# Shaping a minibinder for a Cellvibrionaceae phosphotransferase family protein

The target, a phosphotransferase family protein from Cellvibrionaceae: MAEQNILQAILAGWRDWPLPLDAPPKVLGPIPGGRTNRNIQLQVPGSTRSIILRINNPRGRHLGIDRDDEAQIVHTAALAGITPEPIYRDPAHRFALLPYVQARTWNPADMANPEQRKRLLALLQRVRRLSPATGRRSYLRYLQQYWTQLESSAAIDAQLRDRWHHFLPRLEAFDQGDWPAELTHHDLIAENILDTGSQLYLIDWEYAALGHADIDRWCIDPQLVTEPFIHELAQWTNDLWEAVLRLLKSQNSKG

The starting design, a 63-residue minibinder: MSEAERRLREILERNAPYLRRFADYLFPGDEEESFRRYVKYAMRHAGDLTREEVKEIVREVLF

Predicted complex (target, then binder):
Amino acid sequence: MAEQNILQAILAGWRDWPLPLDAPPKVLGPIPGGRTNRNIQLQVPGSTRSIILRINNPRGRHLGIDRDDEAQIVHTAALAGITPEPIYRDPAHRFALLPYVQARTWNPADMANPEQRKRLLALLQRVRRLSPATGRRSYLRYLQQYWTQLESSAAIDAQLRDRWHHFLPRLEAFDQGDWPAELTHHDLIAENILDTGSQLYLIDWEYAALGHADIDRWCIDPQLVTEPFIHELAQWTNDLWEAVLRLLKSQNSKG
Amino acid sequence: MSEAERRLREILERNAPYLRRFADYLFPGDEEESFRRYVKYAMRHAGDLTREEVKEIVREVLF
């Protein structure tokens, strides 16, 4: 009920979109997947092609999502042919309209396949050459904002607090380290790889930033990681993200 | 140039990337359909401009 009301409210604003539409797009149905946003397939009357309405999680900032950074990064990646060019991004970040790419979504078997991995690693070399005008991610501040949310909500037991306090000085030292900042996707799972047969696209850049590229290597195969701290950083990031997601769900979505 | 023309040009120029990308994706290779849809969009912002004035502005800004 509330989800349908949000969808209809977005579609009711179709005249305000800077798009040459004659009528509101028709809903074809949900697109499965994603843990953060809702994706809905739309039909534009008069076209044989579909678009995707991505309804953004209104509490995405709590999960570490920066929609202004995402927009800049996606624009840069799209100019390089690495991600599909968005059709429209709502200025208030409530939703985006994306092309429906005719492609196969990768699965874990693709990630383990040597030929497919070679293609992905070549694509990541193109990604690291991109220079979006965003700042280097502070992993210290990034994880501390998760920690502060959990702490403010009494969602931390004594064992976790002790492990965090032992980890924190090493995180501080890493954050001050002199490692090269490169565009890093930070959520490089098979579901975010689209395969047209002739090329790969990376999608869902909402966690992307100039960071440590071993984060993406860790997602592919931890044996590719050369900085040992990345193993611990990646595990802490996932654990804190999951804990924040559980906290937000227990508070009932407000968006 | 009139105030209405100035406003319409500003709106079309600001939004041109969205207007073109939408049309190119959904109506690929169909300049006639794209033009018709651009004019319909522009008429919503036309004020006192005539349809022929709007068509000319659309041609100048989006093509």

The site on the target includes a largely nonpolar loop, Pro18 to Leu21, followed by acidic Asp22. Nearby lie the stretches from Val44 to Ile51 and from Glu85 to Arg89, along with Pro99 and Tyr100. The binder meets this surface mainly with helices 1 and 2.

All structures and binding outcomes here are computed, and none has been checked by experiment. Each mutant is built from, and compared with, the best design so far, called the reference. Replacements are always in the binder.

## Helix 1 and its neighbours

What happens with Arg20 to Lys and Leu26 to Phe in helix 1, plus Tyr38 to Leu in helix 2?

Result: The mutant is about as likely to bind, by the model, so the starting design remains the reference. Position 20 makes no lasting contact either way. Phe26 touches the same target residues as leucine, and Leu38 still rests on target Pro20.

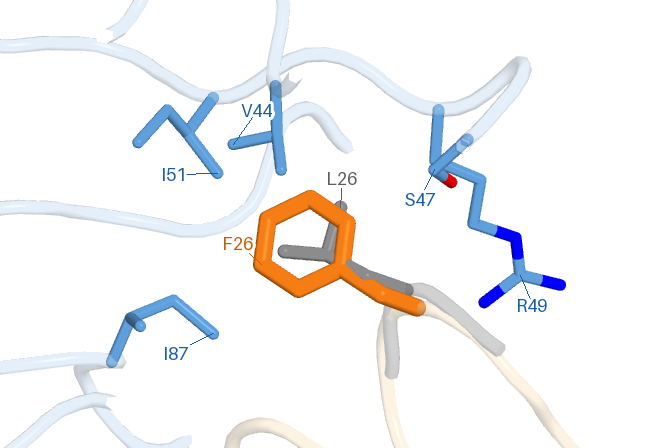
Leu26 to Phe, with the old side chain gray, the new one orange, and target Val44, Ser47, Arg49, Ile51 and Ile87 blue. Throughout, dashed lines are the polar contacts of just the one model drawn; the discussion ignores those that don't recur across predictions.

What about Tyr18 to Met, Arg21 to Lys and Tyr25 to Arg, all in helix 1?

Result: This is a far poorer predicted binder. Met18 keeps the old contacts, and Lys21 preserves the salt bridge to target Glu85. Arg25, however, loses the tyrosine's packing against target Arg49 and Ile51 and its hydrogen bonds to the backbone of target Ser50 and Tyr100. That loss is a plausible cause, though it is not tested alone.

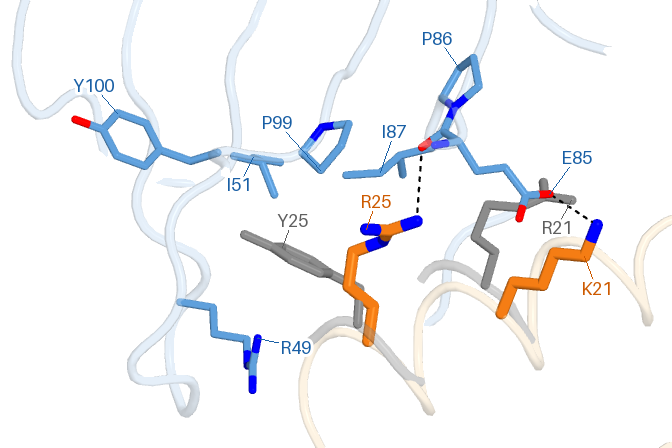
Tyr25 to Arg and Arg21 to Lys, with target Arg49, Ile51, Glu85 and Tyr100.

How does Phe22 to Val in helix 1 fare?

Result: Binding is less likely, by the model. The ring lies among target Leu19, Pro20, Leu21, Val44 and Ile87. Shorter valine misses Leu21 and Val44, probably leaving this hydrophobic patch less well covered.

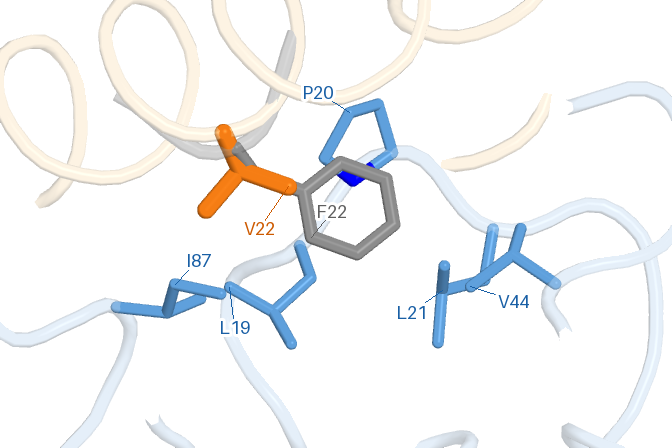
Phe22 to Val, with target Leu19, Pro20, Leu21, Val44 and Ile87.

What follows from Tyr18 to Phe, with Tyr41 to Gly and Arg44 to Gly in helix 2?

Result: The mutant is a far poorer predicted binder. It cannot be placed reliably, so its contacts are unknown. In the reference, both tyrosines touch target Pro18, while Arg44 only grazes the target. Glycines remove packing surface and may also loosen the helix.

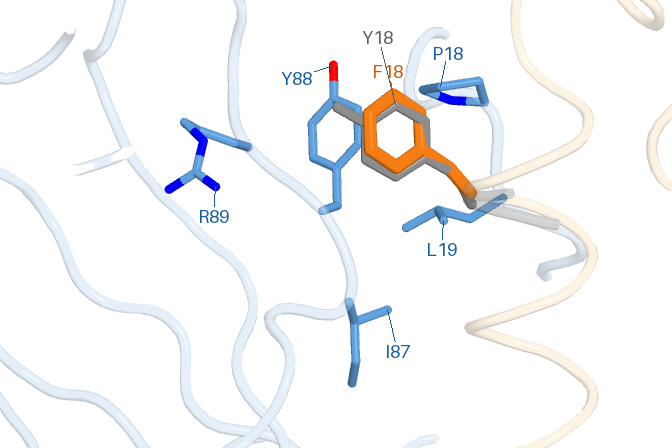
Tyr18 to Phe, with target Pro18, Ile87 and Tyr88.

What of Leu26 to Phe, with His45 to Arg in helix 2 and Arg51 to Glu in helix 3?

Result: This is a better predicted binder, and all three replacements enter the reference. Phe26 extends its packing to target Ser50 and Ile87. Arg45 hydrogen-bonds to the backbone of target Arg15, whereas histidine had no stable partner, and position 51 stays out of the interface. Either gain could matter, although Phe26 brought no net benefit in its earlier combination.

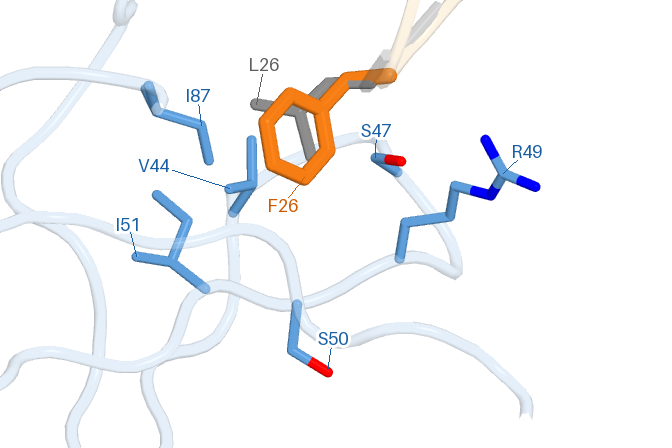
Leu26 to Phe, with target Val44, Ser50, Ile51 and Ile87.

## The nonpolar patch and its edges

How do Leu19 to Trp in helix 1, Phe22 to Ala and Tyr38 to Val work together?

Result: They make a poorer predicted binder. Trp19 reaches the same target residues as leucine, but Ala22 retains only target Pro20, which Val38 hardly reaches. Thinner packing may be responsible, though no single replacement can be blamed.

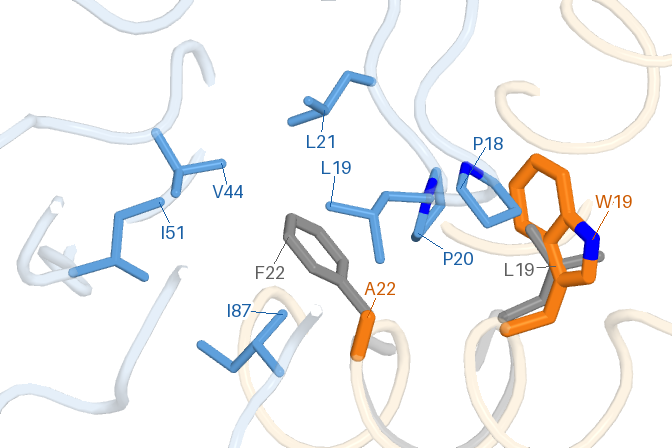
Phe22 to Ala and Leu19 to Trp, with target Pro18, Leu19, Pro20 and Val44.

What comes of Asn15 to Leu and Tyr25 to Ile in helix 1, with Phe27 to Ser in the following loop?

Result: By the model, the mutant is far less likely to bind. No dependable complex emerges. In the reference, Asn15 touches target Pro18 and Phe27 touches target Ser47. Isoleucine cannot reproduce the side-chain hydrogen bond from Tyr25 to the backbone of target Tyr100, which may contribute.

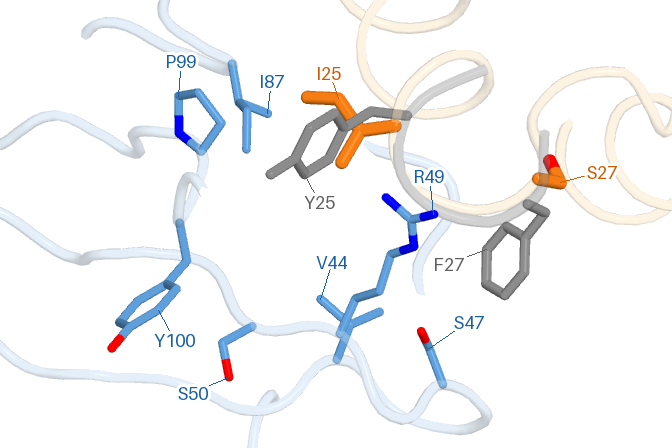
Tyr25 to Ile and Phe27 to Ser, with target Ser47, Arg49, Pro99 and Tyr100.

And Phe22 to Lys alone?

Result: It gives a far poorer predicted binder. Lysine gains a salt bridge to target Glu85 and a hydrogen bond to the backbone of target Pro86, but leaves target Leu21 and Val44. Putting a charge in this greasy patch probably costs more than those bonds return.

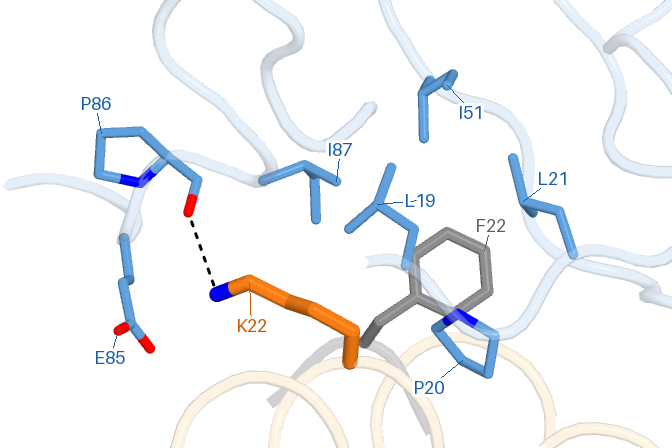
Phe22 to Lys, with target Leu21, Glu85, Pro86 and Ile87.

What about Leu19 to Ala, Arg21 to Ile and Tyr41 to His?

Result: Binding becomes far less likely, by the model. Ala19 loses hold of target Pro18, Leu19 and Pro20, and Ile21 cannot hydrogen-bond to the backbone of target Pro86. His41 trades target Pro18 and Leu19 for Pro20. Together, these changes seem to loosen the grip on the loop.

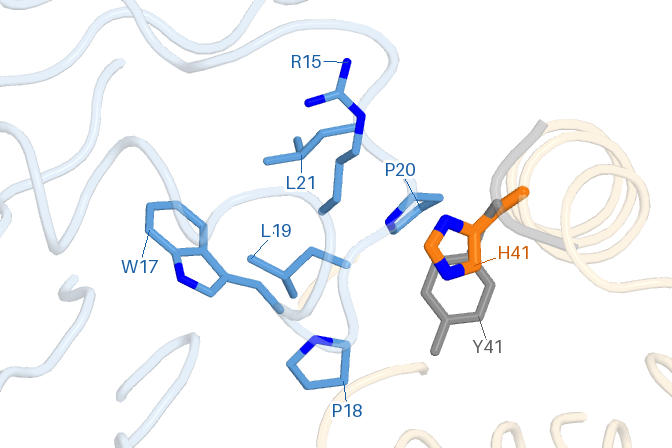
Tyr41 to His, with target Pro18, Leu19 and Pro20.

## Helix 2 beside target Pro20 and Asp22

What do Tyr18 to Trp and, in helix 2, Arg37 to Glu and Lys40 to Val do?

Result: The mutant is a far poorer predicted binder. Its position on the target is uncertain. The reference's Arg37 forms a salt bridge with target Asp22 and bonds to the backbone of target Pro45, while Lys40 only brushes Asp22. Glutamate could turn attraction into repulsion, though bulky Trp18 might also interfere.

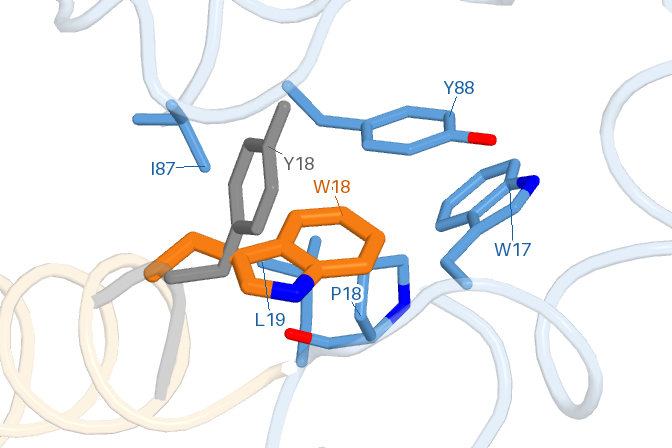
Tyr18 to Trp, laid onto the reference's pose, with target Pro18, Ile87 and Tyr88.

How does Arg36 to Lys in helix 2 compare?

Result: It is less likely to bind, by the model. The salt bridge to target Asp22 disappears although the charge is kept. Arginine's longer reach and broader tip probably suit this spot.

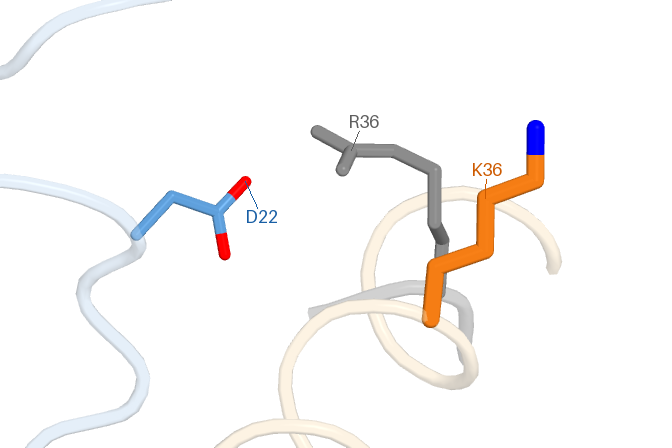
Arg36 to Lys, with target Asp22.

What does Tyr38 to Leu do by itself?

Result: This is a far poorer predicted binder. Both side chains touch target Pro20, but binder Leu19 loses its contact with that proline. The contacts do not readily explain so large a drop.

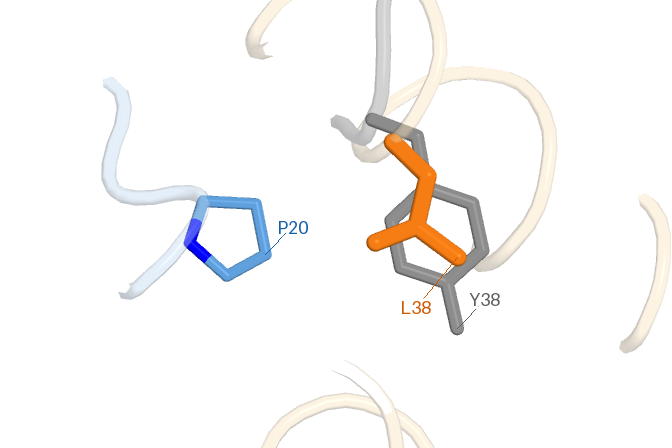
Tyr38 to Leu, with target Pro20.

## Both helices and the connecting loop

What happens with Phe22 to Gly?

Result: The mutant is more likely to bind, by the model, and becomes the reference. Glycine scarcely meets the target, but Phe26 now packs against target Pro20 and Leu21 instead of Ser47 and Arg49. Removing one ring apparently lets its neighbour take over the patch. The valine mutant had no Phe26, and alanine came with other replacements, which may explain their different outcomes.

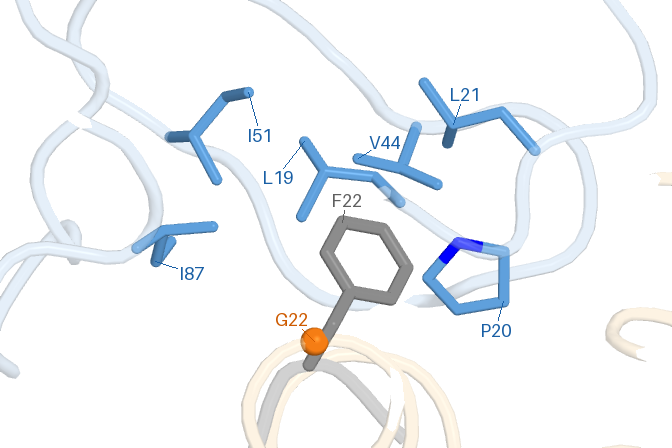
Phe22 to Gly, with target Leu19, Pro20, Leu21 and Val44.

What about Lys40 to Glu?

Result: It is a comparable predicted binder, and the reference keeps Lys40. Lysine lies against target Asp22 without a salt bridge here, and glutamate barely reaches it, which may be why reversing the charge matters little.

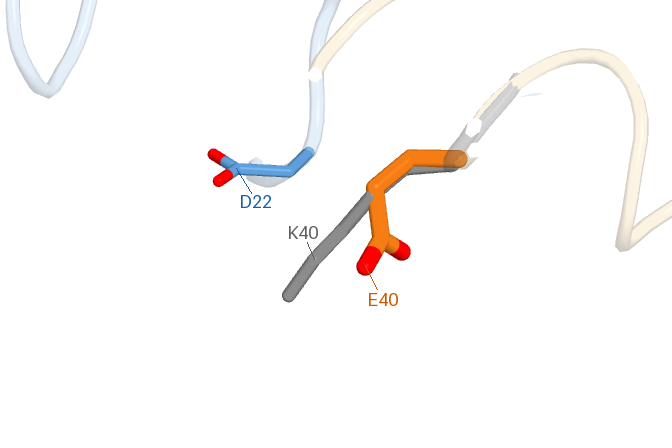
Lys40 to Glu, with target Asp22.

How do Phe27 to Ala, Tyr38 to Leu and, at the chain's end, Phe63 to Leu fare?

Result: They yield a better predicted binder, and all are kept. Ala27 gives up target Ser47, Leu38 stays on target Pro20, and position 63 has no regular contact either way. Elsewhere, Tyr18 and Arg37 gain hydrogen bonds to the backbone of target Arg89 and Pro20, respectively. A subtle reseating may help, but the credit cannot be divided, and Leu38 alone was harmful in an earlier reference.

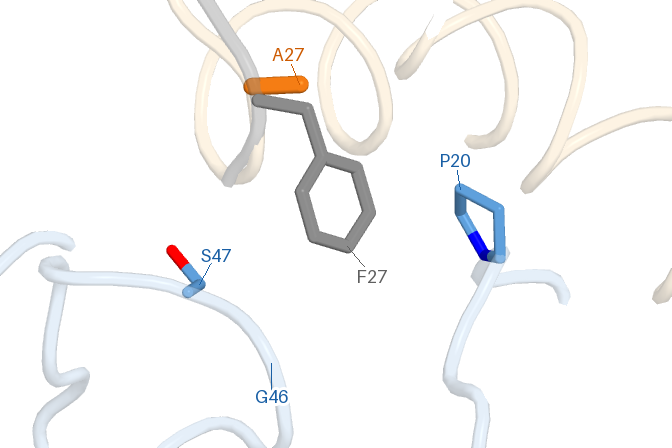
Phe27 to Ala, with target Pro20, Gly46 and Ser47.

## What this target wants

That mutant is the overall best, and a far better predicted binder than the start. It carries Gly22, Phe26, Ala27, Leu38, Arg45, Glu51 and Leu63.

Its sequence: MSEAERRLREILERNAPYLRRGADYFAPGDEEESFRRLVKYAMRRAGDLTEEEVKEIVREVLL

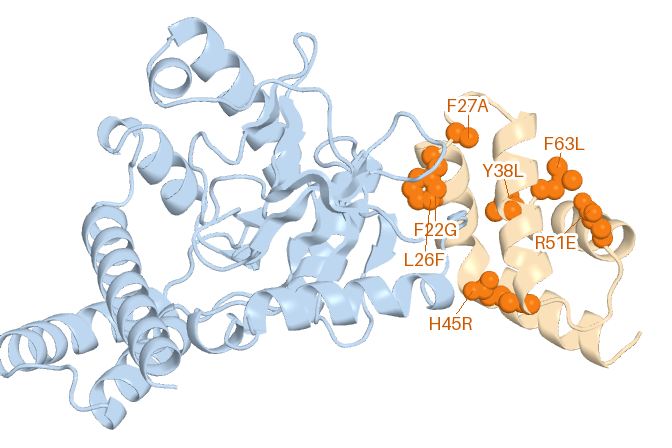
The final complex, with the target pale blue, the binder pale orange and side chains that differ from the start as orange spheres.

The predictions favor an aromatic ring on the patch formed by target Leu19, Pro20, Leu21 and Val44, best supplied here by binder Phe26 with Gly22 making room. Around it, binder Tyr18, Leu19 and Tyr41 cover the proline-bearing loop, while Tyr25 combines ring packing with hydrogen bonds to the target's backbone. The evidence for these surrounding positions comes only from combined replacements.

Near target Asp22, the predictions favor arginine at binder position 36 and probably 37, while position 40 tolerates either charge. They disfavor lysine at 22 and combinations that remove Tyr25 or shrink the side chains covering the loop. Leucine at 38 appears to depend on the rest of the binder, so it needs judging afresh in each design.